The surface this nanobody covers is made of helices, a short strand and the loops around them, mixing charged side chains with aromatic and other nonpolar ones. It belongs to a bacterial DUF2442 domain-containing protein.

Target sequence: MVEVNKAKYLGDYVINLSFNNGRSGNVNLEESLFNDKRAAFAVLRDKSEFSKFKVEHSTLVWGDEFELAAEYLFFLAFKDDPELQDQFKAWGYVA

Starting nanobody: QVQLQESGGGLVQAGGSLKLSCTASGLTVSISNMGWFRQIARKKREFVASIRGVSGYTNYLDSVKGRFIISRDDAKNTLYLQMNSLKPEDTAVYYCAASKPGPMSRLAEDWEYWGQGTQVTVSS

In silico complex, binder last:
């Protein structure tokens, strides 16, 4: 399964992620944070709160109440990679 | 359209066990965020357990950790909650819930799909 090994904050809503399969890439979470109306996201729109992420449970976690799926982060990082489209379809992130 | 159907509730003595099932249609359990919430009368729905998308990582309410086990059967598109060492304070209506793949929250208002609930009553 895909797991996050390391994360480095790059500013704004961008995080560089290293995954257990040897890939690394940048994830920009701005669209996710501002297009999703879930209450857990409201606090994270503040960049100072967003920057407080940790790598726990093999993914990104904020406080006790909110985490992102490692597969979702991997999808966001590599969504345009033609070699991965079948995988993303199987995961339900693309049609 | 998405439908979630709980079953397996009932009356049980304290210390006993029950296994809840939630059969889904219109979504794929193995890639969705799936969870169980419970509601004691006139209170807000309380997070109980979840299983996250494809990774299958599980989270539990602290008071049920070690007693409850969330699992799923991908072939049957079914979510389970094995409830062991039940206590009277576990008495509630238990709801199956689902949300889109991706972000996961313990807040009931952030979950998109709900079953009708199944009653669990634990007698002392």
């Amino acid at each position: 399964m895909v797991e996050v090994n390391k994360a480095k904050y790059l500013g704004d809503y961008v995080i560089n992620l290293s995954f257990n399969n040897g890939r690394s890439g940048n994830v920009n979470l701005e669209e996710s944070l501002f297009n999703d109306k879930r209450a857990a996201f409201a606090v994270l729109r503040d960049k100072s709160e967003f920057s407080k992420f940790k790598v726990e449970h093999s993914t990104l976690v904020w406080g006790d109440e909110f985490e992102l799926a490692a597969e979702y982060l991997f999808f966001l990082a590599f969504k345009d990679d033609p070699e991965l489209q079948d995988q993303f379809k199987a995961w339900g992130y693309v049609a | 359209q998405v439908q979630l159907q709980e079953s397996g509730g009932g009356l049980v003595q304290a210390g006993g066990s029950l296994k809840l099932s939630c059969t889904a249609s219109g979504l794929t359990v193995s890639i969705s965020n799936m969870g169980w919430f419970r509601q004691i009368a006139r209170k807000k729905r309380e997070f109980v357990a979840s299983i996250r998308g494809v990774s299958g990582y599980t989270n539990y309410l602290d008071s049920v950790k070690g007693r409850f086990i969330i699992s799923r059967d991908d072939a049957k598109n079914t979510l389970y909650l094995q409830m062991n060492s039940l206590k009277p304070e576990d008495t509630a209506v238990y709801y199956c819930a689902a949300s889109k793949p991706g972000p996961m929250s313990r807040l009931a208002e952030d979950w998109e799909y709900w079953g009708q609930g199944t009653q669990v009553t634990v007698s002392s």

The structures and binding effects described here may be plausible, but all are computed, not measured. Numbering runs sequentially along each chain, without an antibody scheme. Each candidate mutates the binding loops (CDRs) of the working design, the best nanobody so far, and is compared with it.

Q: What does tyrosine in place of Lys100 do, at a CDR3 position with no lasting hold on the target?

A: Computed binding stays about level. The tyrosine finds no steady partner either, which probably explains why, and it is not kept.

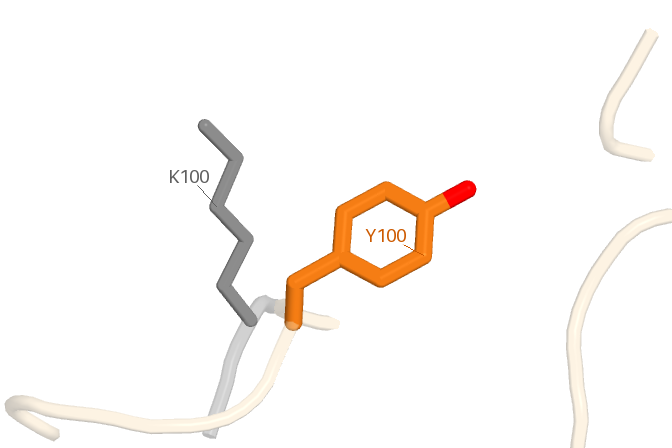
Tyrosine (orange) in place of Lys100 (gray), with no target residue (blue in other close-ups) near enough to draw. In every panel, a dashed line is a polar contact in that particular model; the text follows the consensus of the predictions, so the two can differ.

Q: Met104 in CDR3 lies against target Glu67, and their backbones share a hydrogen bond. What about proline in its place?

A: The modelled interaction gets weaker, so methionine stays. No reliable pose emerges, but proline lacks a backbone NH and restricts the chain, so it may disrupt pairing with the target's strand.

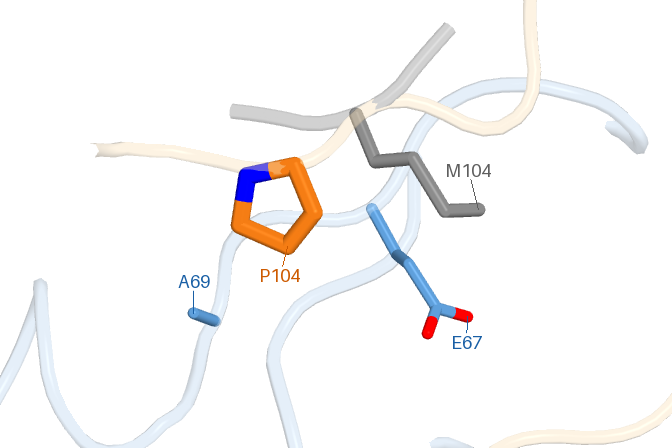
Proline in place of Met104, with target Glu67 and Ala69.

Q: In CDR2, the backbone of Ser55 hydrogen-bonds to target Glu71, while Gly102 in CDR3 grazes target Ala69, Tyr72 and Tyr93. What comes of tyrosine in place of Ser55 with asparagine in place of Gly102?

A: Computed binding hardly moves, and neither is adopted. Tyr55 rests on target Met1, Glu71 and Trp91; Asn102 hydrogen-bonds to target Arg38 and Tyr93 and meets Tyr72. The binder's Pro101 and Pro103 lose packing, which may offset the gains.

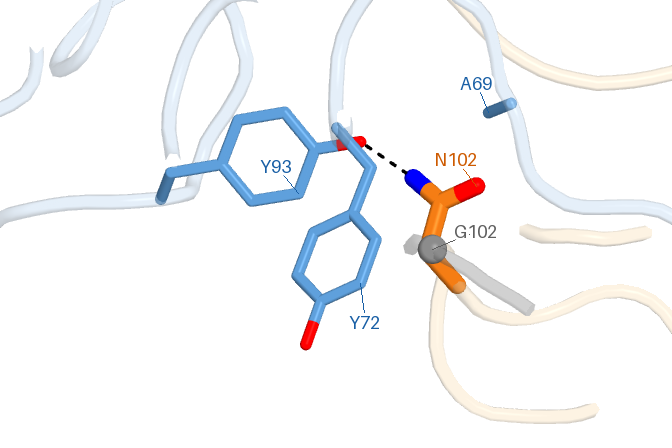
Asparagine in place of Gly102, with target Ala69, Tyr72 and Tyr93.

Q: How does histidine fare in place of Met104, the backbone partner of target Glu67?

A: The modelled interaction is about as strong as before, and the working design stands. Despite a few new contacts elsewhere, histidine itself only repeats methionine's backbone bond and packing.

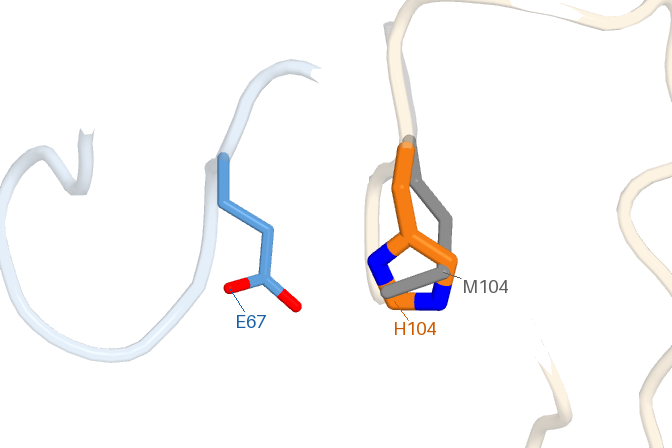
Histidine in place of Met104, with target Glu67.

Q: Val54 in CDR2 sits against target Trp91. What happens with tyrosine in its place?

A: There is little change in computed binding, so valine remains. The ring touches target Glu71 as well as Trp91, but the extra reach appears to be worth little.

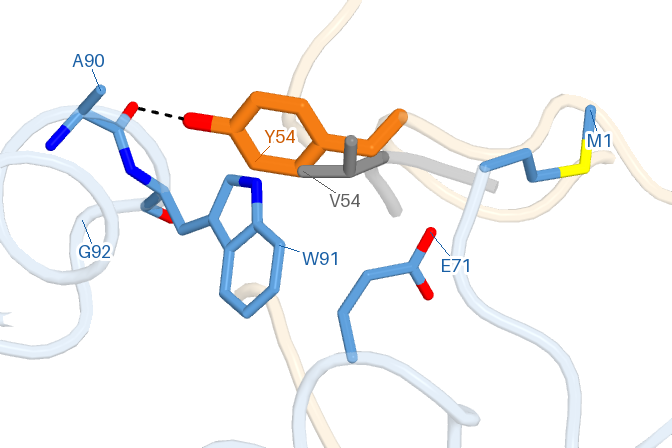
Tyrosine in place of Val54, with target Met1, Glu71 and Trp91.

Q: What does asparagine in place of Gly102 do alone, where glycine skims target Ala69, Tyr72 and Tyr93?

A: It leaves computed binding much the same and is set aside. Asn102 contacts target Tyr72 and hydrogen-bonds to Arg38, Tyr93 and the Ala69 backbone. Those bonds may only repay the cost of taking polar groups out of water, and the binder's Pro103 also loses target Leu68.

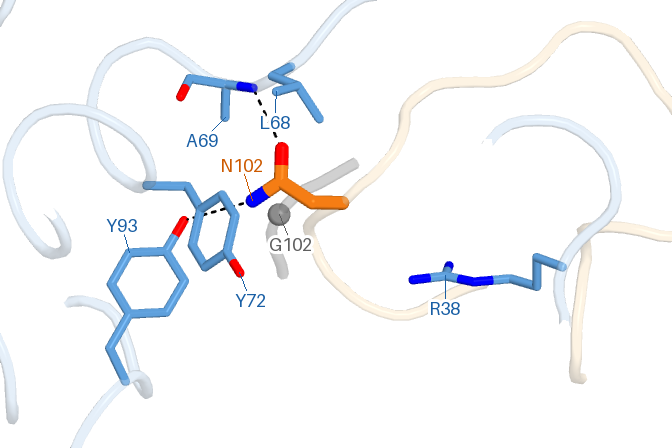
Asparagine in place of Gly102, with target Arg38, Ala69, Tyr72 and Tyr93.

Q: And phenylalanine in place of Met104, against target Glu67?

A: The modelled interaction is essentially unchanged, and methionine is retained. Phenylalanine keeps the same backbone bond and packing without reaching anything new, a likely reason for the tie.

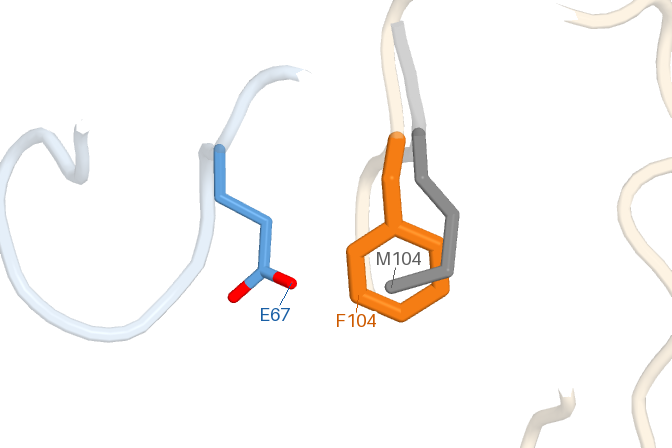
Phenylalanine in place of Met104, with target Glu67.

Q: What about asparagine in place of Gly102 together with tryptophan in place of Met104? The glycine brushes target Ala69, Tyr72 and Tyr93, and the methionine pairs with target Glu67.

A: Computed binding goes up sharply, and this candidate becomes the working design. Trp104 keeps the backbone bond and spreads across target Glu65, Phe66 and Glu67. Asn102 hydrogen-bonds as it does alone and lies against target Leu68 and Tyr72. Elsewhere, the binder's Arg106 gains a bond to the backbone of target Asp64, while Ser55 loses its bond to target Glu71. Broader coverage of the strand plausibly helps, but tryptophan is untested alone, so the gain belongs to the pair.

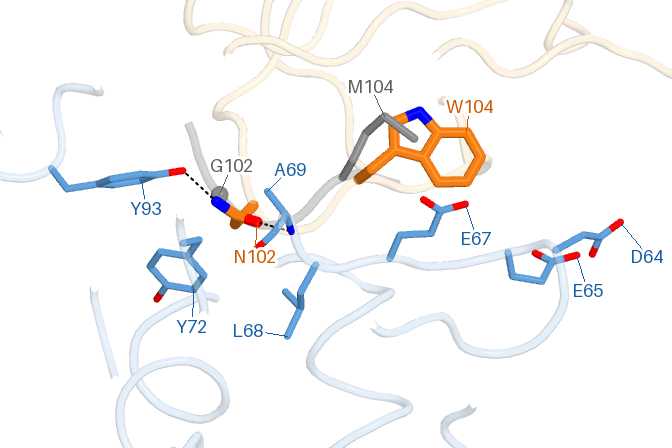
Asparagine in place of Gly102 and tryptophan in place of Met104, with target Glu65, Glu67, Leu68 and Tyr72.

Q: Ser55 now only grazes target Met1 and Glu71. What does tyrosine in its place do here?

A: The modelled interaction gets much weaker, so serine stays. Tyr55 again meets target Met1, Glu71 and Trp91, while the binder's Val54 loses touch with Glu71. Since an earlier candidate tolerates this tyrosine, the cost may depend on how the working design now sits; the contacts alone do not explain its size.

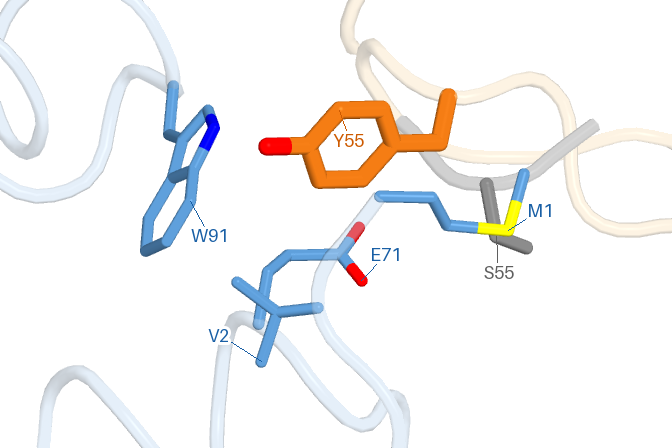
Tyrosine in place of Ser55, with target Met1, Glu71 and Trp91.

Q: Ile31 in CDR1 lightly touches target Ala90 and Trp91, and Tyr57 in CDR2 leans on and hydrogen-bonds to target His57. What follows from lysine in place of Ile31 and glycine in place of Tyr57?

A: Computed binding goes far down, and both are dropped. The pose is uncertain. Losing the ring against target His57 could be responsible, as could the added charge, and the two cannot be separated.

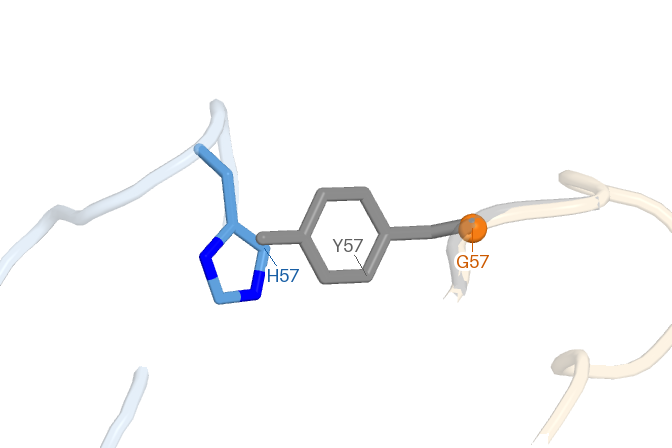
Glycine in place of Tyr57, laid onto the earlier design's pose, with target His57.

Q: What of valine in place of Ser55, which skims target Met1 and Glu71, plus leucine in place of Ser99, a CDR3 residue with no steady target partner?

A: This candidate's modelled interaction is much weaker, and both serines remain. It has no dependable pose. Larger nonpolar side chains might crowd either loop, but that is a guess.

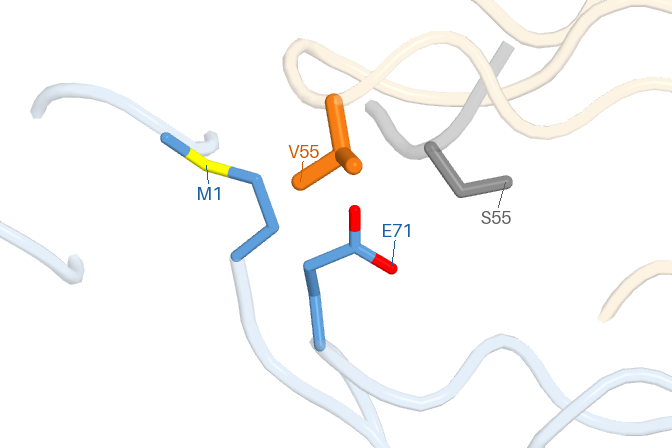
Valine in place of Ser55, with target Met1 and Glu71.

Q: In CDR3, Arg106 hydrogen-bonds to the backbone of target Asp64 and Glu65. Asp110 does so with target Ala39 and Ala40 while resting on Arg38 and Ala39. How do lysine in place of Arg106 and asparagine in place of Asp110 fare?

A: Computed binding goes down, and neither is kept. Lys106 forms a salt bridge with target Asp64 but lacks arginine's hydrogen bonds to the backbone, while Asn110 retains aspartate's. The binder's Trp104 also loses target Phe66. These losses may matter, or aspartate's negative charge may better suit the start of the target's helix.

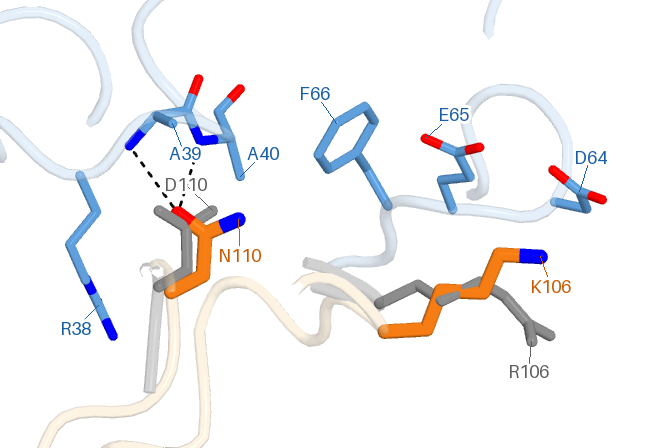
Lysine in place of Arg106 and asparagine in place of Asp110, with target Arg38, Ala39, Ala40, Asp64 and Glu65.

Q: What does leucine do in place of Ile31, which just reaches target Ala90 and Trp91?

A: The modelled interaction gets stronger, and Leu31 joins the working design. It has no persistent contact with the target, so the contacts do not explain the gain.

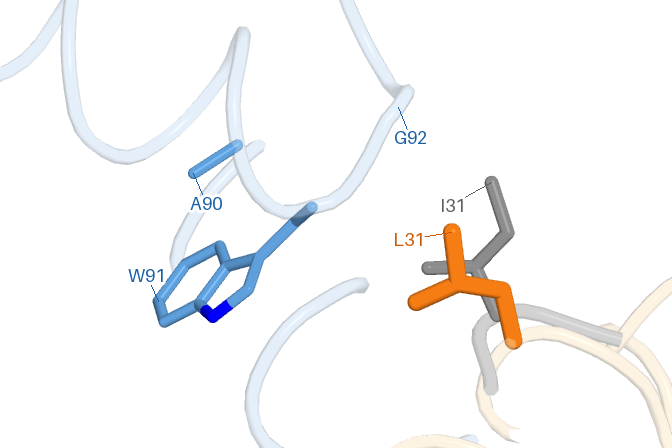
Leucine in place of Ile31, with target Ala90, Trp91 and Gly92.

Q: Pro103 in CDR3 nestles against target Arg38, Ala40 and Phe41. What happens with isoleucine in its place?

A: Computed binding goes up by a wide margin, and the mutation is carried forward. Ile103 presses against target Phe41 and Leu68, and its branched hydrocarbon probably fits this nonpolar patch better. Its neighbors adjust too: Lys100 gains a salt bridge to target Asp36 and contact with the like-charged Arg38, while Asn102 gives up its earlier hydrogen-bond pattern.

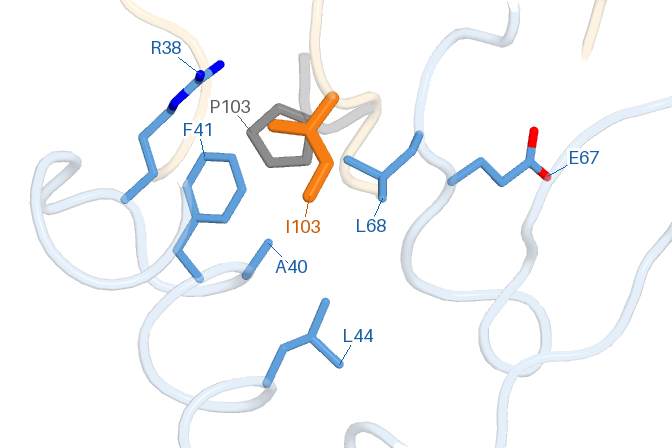
Isoleucine in place of Pro103, with target Arg38, Phe41, Leu44 and Leu68.

Q: Ser99 now brushes target Arg38. What about arginine in its place?

A: The modelled interaction becomes far weaker, so serine stays. Arg99 brings a positive charge close to target Arg38, which loses its contacts with the binder's Lys100 and its hydrogen bond to Asn102. Repulsion is a likely cause, though bulk may contribute, since the candidate with leucine here also fares badly.

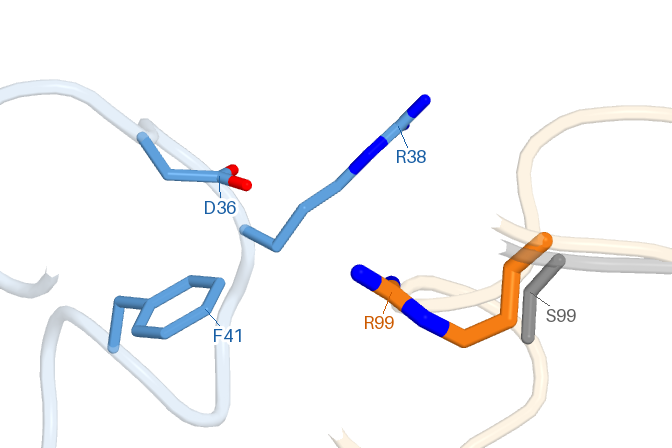
Arginine in place of Ser99, with target Asp36, Arg38 and Phe41.

Q: What results from tyrosine in place of Ser99, beside target Arg38, with aspartate in place of Ser105, a CDR3 residue lying against target Phe66?

A: Computed binding goes down steeply, and the working design stands. No pose can be trusted. Tyrosine may be too large, or aspartate may be ill suited to a spot beside the target's Phe66 and its flanking glutamates.

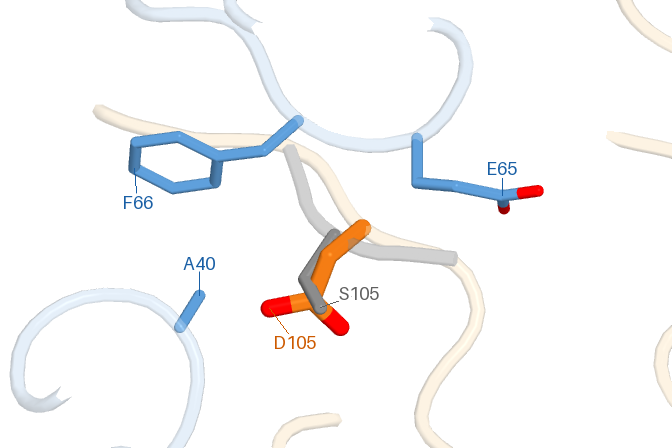
Aspartate in place of Ser105, with target Ala40, Glu65 and Phe66.

Q: Ile103 contacts target Phe41 and Leu68. What does glycine in its place do?

A: The modelled interaction gets much weaker, and isoleucine is retained. Gly103 makes a backbone hydrogen bond to target Arg38 but has no side chain for the nonpolar patch. The binder's Lys100, Pro101 and Ser105 lose packing too, suggesting that this position helps seat the whole loop.

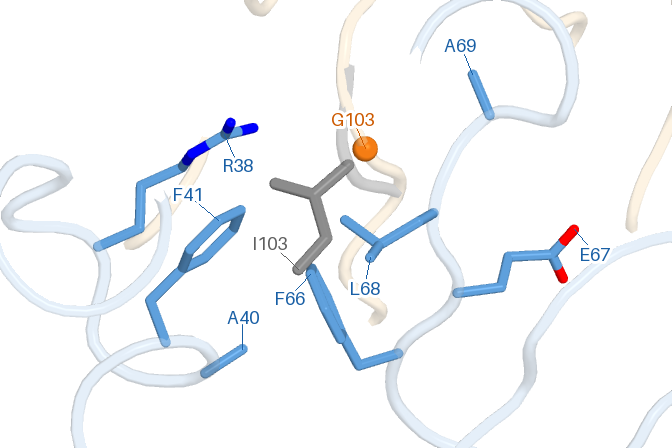
Glycine in place of Ile103, with target Arg38, Phe41, Phe66 and Leu68.

Q: Which design is best overall?

A: It has leucine in place of Ile31, asparagine in place of Gly102, isoleucine in place of Pro103 and tryptophan in place of Met104. Its interface is confidently modelled, and its predicted binding is far stronger than the starting nanobody's.

Final sequence: QVQLQESGGGLVQAGGSLKLSCTASGLTVSLSNMGWFRQIARKKREFVASIRGVSGYTNYLDSVKGRFIISRDDAKNTLYLQMNSLKPEDTAVYYCAASKPNIWSRLAEDWEYWGQGTQVTVSS

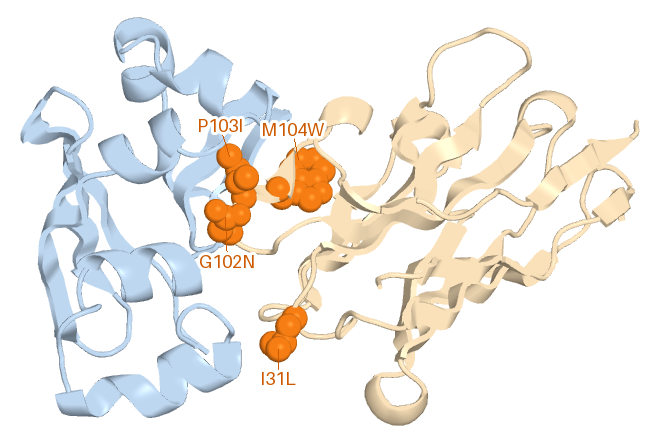
The whole final complex, with the target pale blue, the binder pale orange and the side chains that differ from the start as orange spheres.

Q: What does this target want from a binder?

A: The predictions favor an interface carried mainly by CDR3. They favor a branched nonpolar side chain at 103 against target Phe41 and Leu68, and tryptophan at 104 along target Glu65 to Glu67, paired with asparagine at 102 beside target Arg38, Ala69 and Tyr72. Around this core, they favor keeping Lys100 for target Asp36, Arg106 for target Glu65, and Asp110 for the backbone of target Ala39 and Ala40. In CDR2, Arg52 forms a salt bridge with target Glu67, Val54 meets target Trp91, and Tyr57 covers target His57. Leucine is preferred at 31, for unclear reasons.

The predictions disfavor proline at 104, glycine at 103, arginine at 99 and, once Asn102 and Trp104 are both present, tyrosine at 55. More tentatively, since much of the evidence comes from paired mutations, they favor leaving small serines at 55, 99 and 105.